# Fitting a nanobody to an NTF2 family protein

How does a binder grip a patch where greasy side chains lie next to charges and exposed backbone? It has to shield the first from water without leaving the others short of hydrogen bond partners. That is the problem at this site on a nuclear transport factor 2 (NTF2) family protein from Streptomyces inhibens.

The target sequence is: MAVDIDQFVDRYIAVWNEPDPVARRRRIAEVWAADAVELTPEARYQGLEALEERVTSAHNQLVRDGGHLFRSAGDATAHHGAVSFTTHMIPAAGGAIAWTGRTFATLDEDRRIRYEYQFTVDLTKAPA

The starting nanobody is: EVQLVESGGGLVQAGGSLRLSCVASGIGANLYTMAWYRQPPGNERDWVATIIREHIRYADSVKGRFTVSRDNAKNTLYLQMNSLEPEDTATYYCWDIMKQIWGQGTLVTVSS

Folding the sequences together gives this model.
Amino acid sequence: MAVDIDQFVDRYIAVWNEPDPVARRRRIAEVWAADAVELTPEARYQGLEALEERVTSAHNQLVRDGGHLFRSAGDATAHHGAVSFTTHMIPAAGGAIAWTGRTFATLDEDRRIRYEYQFTVDLTKAPA
Amino acid sequence: EVQLVESGGGLVQAGGSLRLSCVASGIGANLYTMAWYRQPPGNERDWVATIIREHIRYADSVKGRFTVSRDNAKNTLYLQMNSLEPEDTATYYCWDIMKQIWGQGTLVTVSS
Repeated sequence: MAVDIDQFVDRYIAVWNEPDPVARRRRIAEVWAADAVELTPEARYQGLEALEERVTSAHNQLVRDGGHLFRSAGDATAHHGAVSFTTHMIPAAGGAIAWTGRTFATLDEDRRIRYEYQFTVDLTKAPA
Repeated sequence: EVQLVESGGGLVQAGGSLRLSCVASGIGANLYTMAWYRQPPGNERDWVATIIREHIRYADSVKGRFTVSRDNAKNTLYLQMNSLEPEDTATYYCWDIMKQIWGQGTLVTVSS
């Protein structure tokens, strides 16, 4: 039976929404390979220590302090050991999408992220 | 590239008010996911407020006294600070969360 890609995306999203620092670290190690690399428009993050700092900063600023949550768009696809999906950030109390990101990632043999490219969809500039 | 410049700091008596400005410039500049931080003398930067589109949250220590607003036509973020206390003395910074850009900061000194 094929691995449920929606379950993978749910585990990925849960990392960013996790308020407990200890649980967050554990979830990070379950989602990313030990030597994983995440590439965003602003920076490159390599290894679980860098990813923990990256995830913690984003969580604290956007979720804890910003009052938002991340949620799957339900559009995940996968092939050849790669996964592509869309994430929305929405107010926890409900409301319009505040940020949209697109993720392309390659997985290792344990189905953990080896390389991740994260793209930001600028909600102030609609694509043509 | 985007740049952030704060202004409006200065010396004010306790109980007084100041309005800080953060002007964004450069191609792609916007103020949709912004925060205010402050760094008291000799201390770390502390979170003050976050504005994500229309949703604004404040640190407990400033709630009811500080107000964030945004003027998109001027690409300017404001922090209105009322009922200032000596504990509010700090360098205030605006921060673009998504672009990870700090402004240069503006000093606010509140005297008793």

All structures and outcomes here are computed rather than measured, and each effect comes from comparing predicted interfaces. Residues are numbered sequentially along each chain, not by an antibody scheme.

The target offers a helical stretch with Q61, L62, R64, D65 and G66, a loop at G67, and strands bearing H68, M89, P91, A98 and W99. The nanobody meets them mainly through two binding loops, CDR2 and CDR3. Each trial makes replacements in the working design, the best nanobody so far.

1. What does H55F/R57Y do to CDR2? The binder's H55 rests against the target's H68 and P91, while R57 hydrogen bonds to the backbone of R64 and D65 and lies along D65 to G67. The variant ranks far worse, and no reliable binding position emerges. Tyrosine probably cannot reproduce arginine's backbone bonds, though either replacement could be responsible.

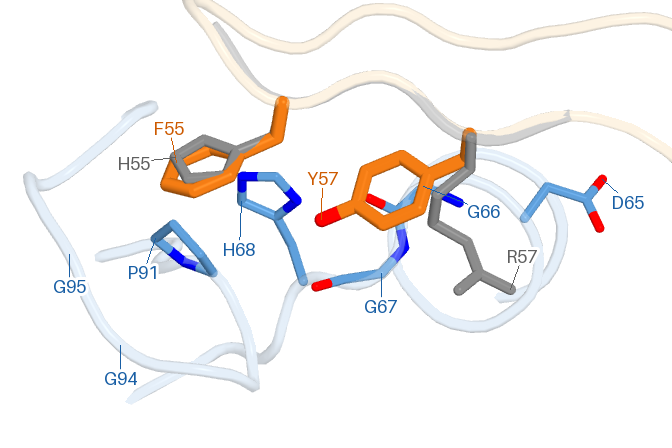
H55F/R57Y is laid onto the earlier pose near target D65 to H68 and P91, with old side chains gray, new ones orange and target residues blue. Dashes in these pictures mark polar contacts in a single prediction; the text follows the consensus of the predictions, so the two can differ.

2. How does T50H/H55S fare? The binder's T50 sits against target G66, and H55 against H68 and P91. This pair is predicted to bind far worse, leaving the nanobody's placement uncertain. A glycine lets a partner come close, so a histidine ring may crowd that spot, but its effect cannot be separated from the serine's.

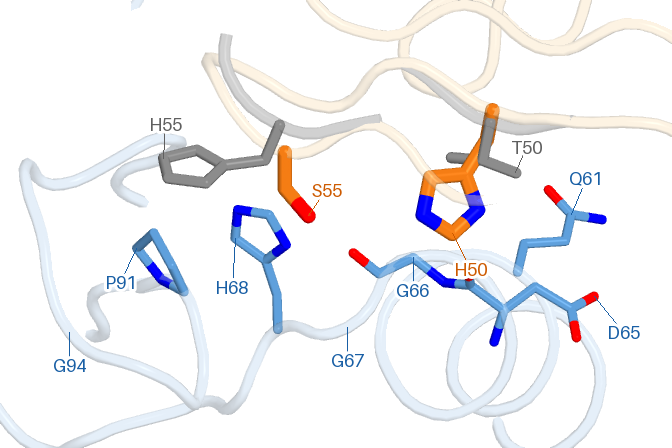
T50H/H55S is overlaid on the earlier pose, with target G66, H68 and P91.

3. What happens with I52T alone? I52, in CDR2, nestles among the target's L62, G66, H68 and M89. The design ranks far worse and finds no convincing fit. Threonine is branched like isoleucine but shorter and more polar, which suggests that this spot needs a nonpolar side chain of sufficient size.

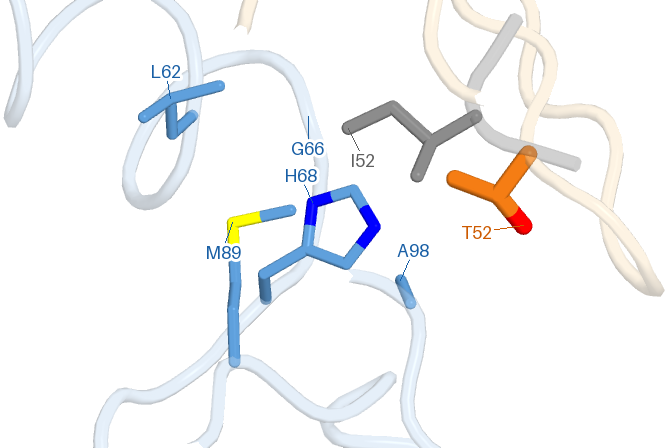
I52T is shown among target L62, G66, H68 and M89.

4. How do the aromatic rings of H55Y/I97F affect the fit? H55 meets the target's H68 and P91, and I97, in CDR3, leans on its Q61 and L62. Predicted binding is far worse, with no dependable arrangement of the two proteins. One or both rings may be too bulky for the space.

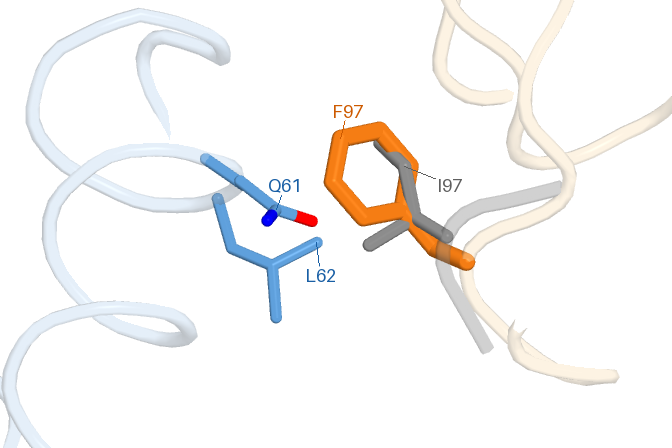
I97F is placed on the earlier pose beside target Q61 and L62.

5. What does Y32N change? Y32, in CDR1, touches T124 near the end of the target chain. The variant ranks better and becomes the working design. N32 makes no lasting contact with the target, so the tyrosine's contact appears dispensable, although the contacts do not explain the gain.

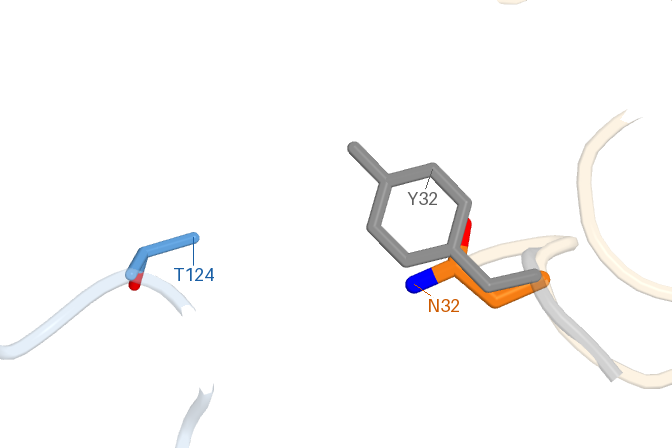
Y32N is shown with target T124.

6. What follows from R57S/I97Q? R57 bonds to the target backbone at R64 and D65, and the binder's I97 covers Q61 and L62. The pair ranks worse. The nanobody docks differently: S57 has no steady partner, while Q97 touches the target's own I97 and hydrogen bonds to its T100. Giving up the original helix contacts may be what lets it shift.

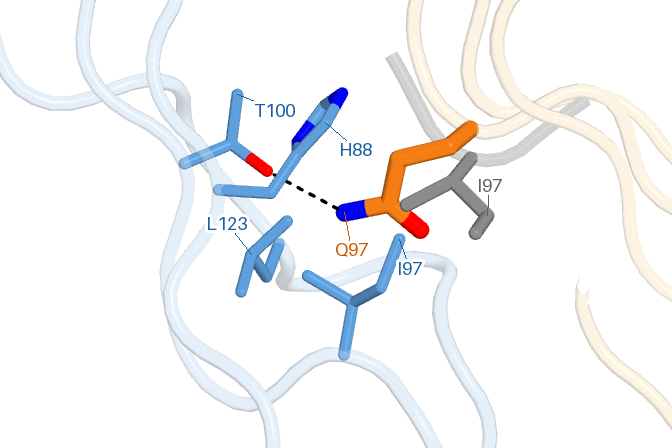
I97Q is shown with the old binder laid onto the new pose, near target H88, I97, T100 and L123.

7. Does the charge reversal K99E matter? The binder's K99, in CDR3, only grazes the target's E42. The variant is predicted to bind far worse and has no clear docking position. Repulsion between the two glutamates is a plausible cause, since charges act on each other without close packing.

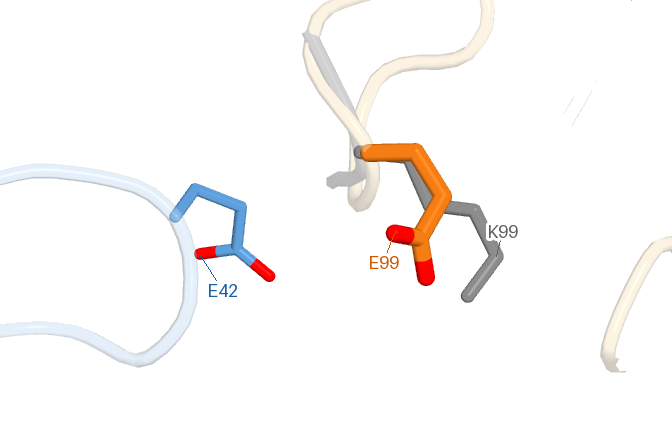
K99E is overlaid on the earlier pose next to target E42.

8. How does CDR2 respond to R53P/R57S? R53 lies against the target's A98, and R57 holds the backbone of R64 and D65. The result ranks far worse, without a trustworthy complex. Proline may distort the loop, and serine is probably too short to reach the backbone that arginine holds.

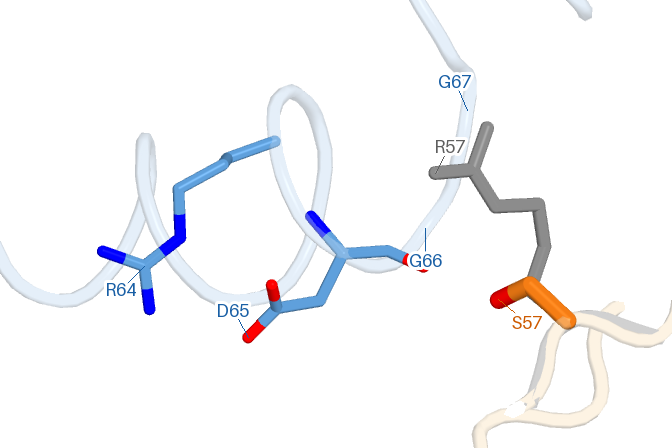
R57S is set on the earlier pose beside target R64 to G67.

9. What about R53S/R57D at the same positions? These arginines face the target's A98 and its R64 to G67 stretch, respectively. Predicted binding is again far worse, and the placement is unresolved. Aspartate cannot donate hydrogen bonds to backbone carbonyls and may repel target D65, though the loss of R53 could also contribute.

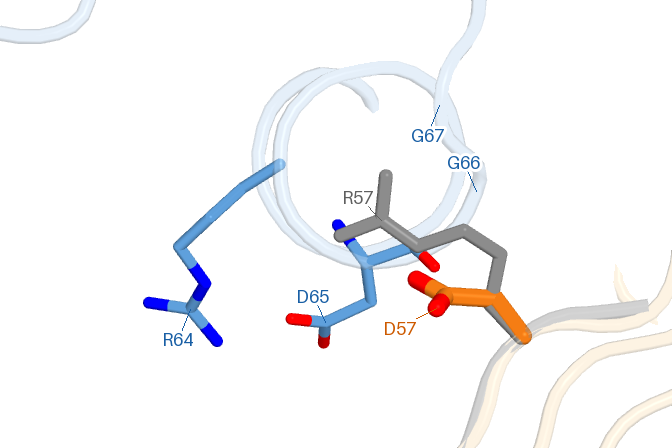
R57D is laid onto the earlier pose with target R64, D65, G66 and G67.

10. Where does I52T/R57Q rank? In the working design, I52 touches the target's G66, H68 and M89, while R57 bonds to the end of the helix. It ranks far worse, with no settled orientation. I52T was already damaging in the starting design, so this says little about whether glutamine can stand in for arginine.

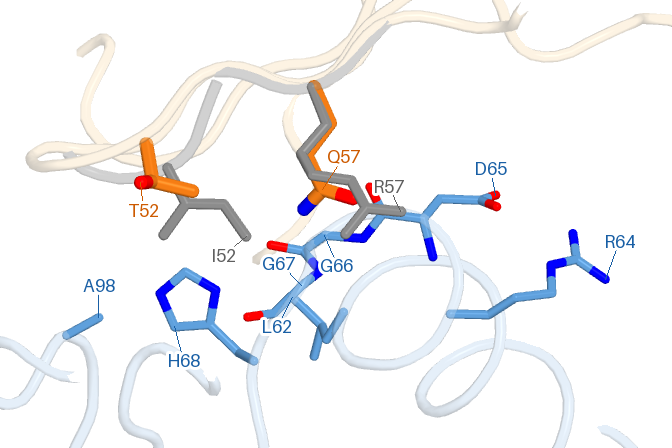
I52T/R57Q is superimposed on the earlier pose, with target L62 and R64 to H68.

11. What comes of T50H/Q100L? T50 touches the target's G66, and the binder's Q100, in CDR3, hydrogen bonds to target Y45. The pair is predicted to bind far worse, and its contacts cannot be read reliably. Leucine's side chain cannot make that bond, and histidine may again crowd G66, so either could be at fault.

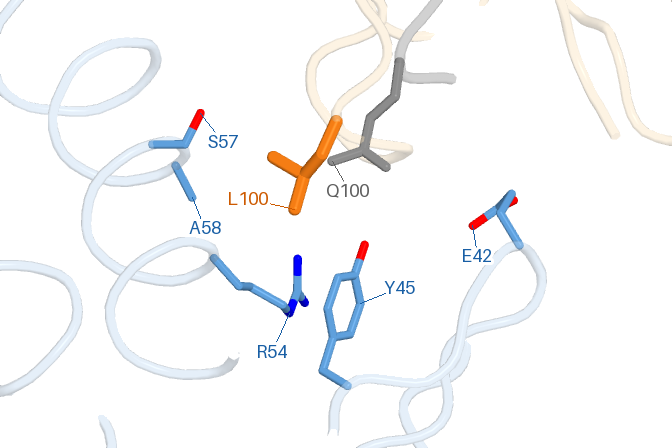
Q100L is shown near target E42, Y45, R54, S57 and A58.

12. What does R57S do by itself? Besides bonding to the backbone of target R64 and D65, the arginine lies across G66 and G67. This single replacement ranks far worse and leaves no well-defined complex. With the effect isolated, the likely reading is that arginine's long reach and hydrogen bond donors anchor the nanobody at the end of the helix.

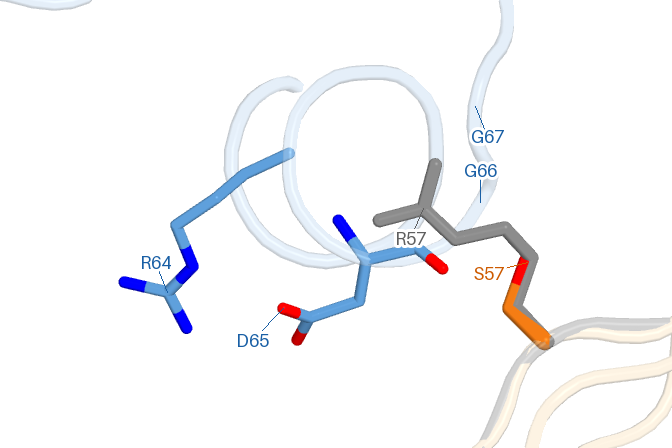
R57S alone is overlaid on the earlier pose along target R64 to G67.

13. And what does Q100L do by itself? The glutamine's partner is the target's Y45, through a hydrogen bond. The variant is predicted to bind far worse. L100 only brushes Y45, so it seems to give up a polar bond for very little packing, at least with the rest of CDR3 as it stands.

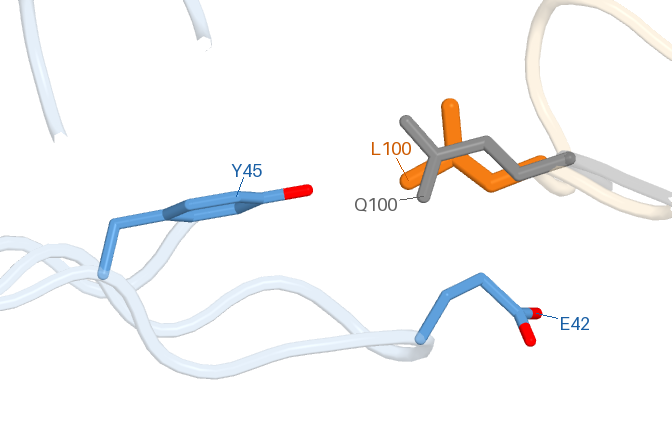
Q100L is shown with target E42 and Y45.

14. How does the site receive R53F/M98W? R53 touches the target's A98, while the binder's M98 sits in a hydrophobic patch formed by target L62, M89 and W99. The design ranks far worse, with no credible docking. Tryptophan's double ring may overfill the patch, but the replacement at 53 could equally be the cause.

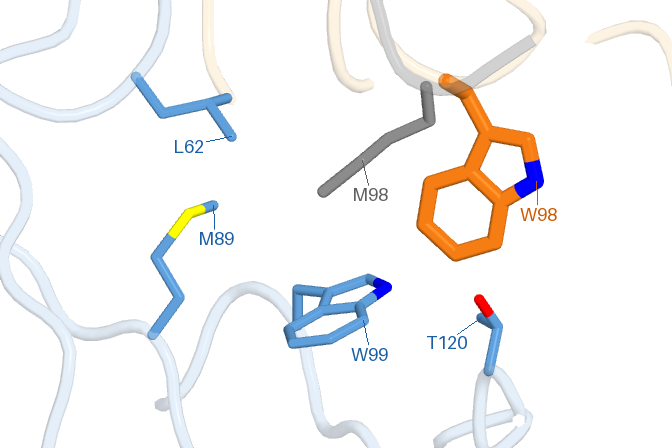
M98W is placed on the earlier pose among target L62, M89, W99 and T120.

15. What is the effect of H55N/I97L? H55 contacts the target's H68 and P91, and the binder's I97 contacts Q61 and L62. The pair ranks better and joins Y32N in the working design. N55 keeps H68 but lets go of P91, and L97 retains both of isoleucine's partners. Leucine's different branching may suit the helix surface, but the contacts show no obvious gain, and neither replacement can be credited alone.

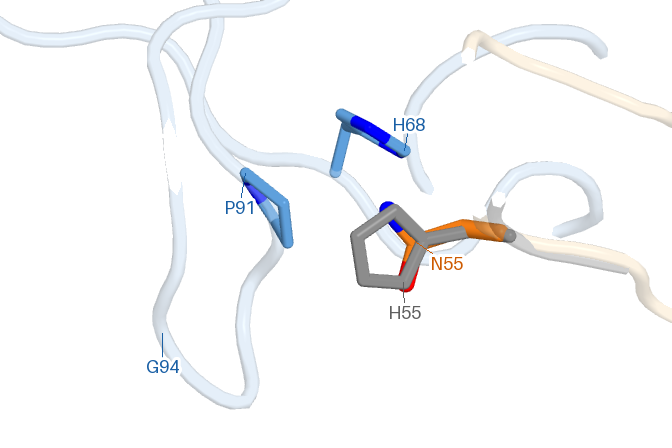
H55N is shown beside target H68, P91 and G94.

16. What does M98F/Q100L do to CDR3? The binder's M98 now touches target L62 and W99 but not M89, and Q100 still bonds to Y45. The variant is predicted to bind better, and both replacements are kept. F98 reaches L62, M89 and W99, while L100 just skims E42 and Y45. Since Q100L alone did poorly, a fuller fit of phenylalanine may outweigh the lost bond. That remains an inference, because M98F is never tried alone and the working design has changed since trial 13.

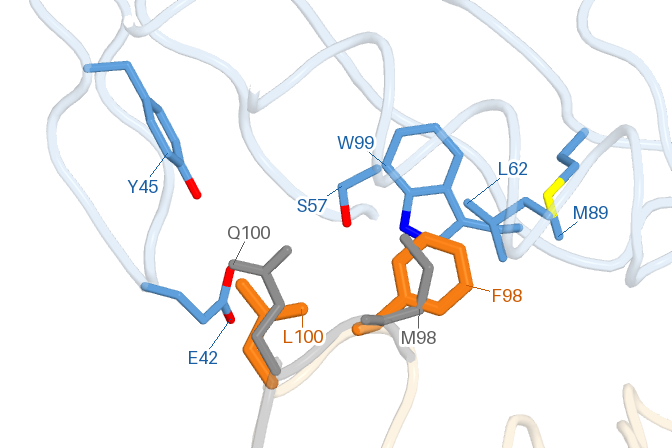
M98F/Q100L is shown with target E42, Y45, L62, M89 and W99.

The best design overall carries Y32N/H55N/I97L/M98F/Q100L. It ranks far better than the start, and its interface is predicted with confidence.

Its sequence is: EVQLVESGGGLVQAGGSLRLSCVASGIGANLNTMAWYRQPPGNERDWVATIIRENIRYADSVKGRFTVSRDNAKNTLYLQMNSLEPEDTATYYCWDLFKLIWGQGTLVTVSS

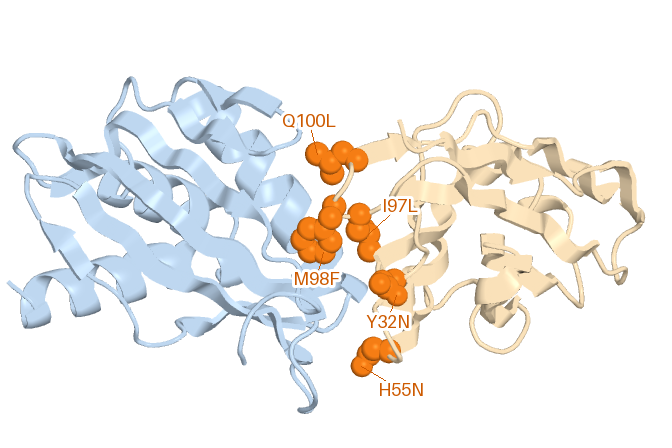
The whole final complex has the target in pale blue, the binder in pale orange and the side chains that differ from the start as orange spheres.

What does this target want from a binder? The predictions favor a polar anchor beside a closely fitted hydrophobic patch. The anchor is the binder's R57, whose long side chain bonds to the backbone of target R64 and D65. For the patch, they favor nonpolar side chains: I52 against target H68 and M89, L97 against Q61 and L62, and F98 across L62, M89 and W99.

Around this core, the binder's R53 bonds to the backbone of target A98, and the small, polar N55 rests on H68. The binder's W47 lies against target D65 and its W95 bonds to Q61, though neither tryptophan is tested. Position 32 needs no contact.

The predictions argue against shortening R57, making position 52 polar, or putting a negative charge at binder position 99 near target E42. Leucine at 100 is favored only in company with other replacements. Histidine at 50, phenylalanine or tyrosine at 55, phenylalanine at 97, tryptophan at 98 and replacements of R53 all deserve caution, although each appears only in pairs that rank far worse, where the blame cannot be assigned.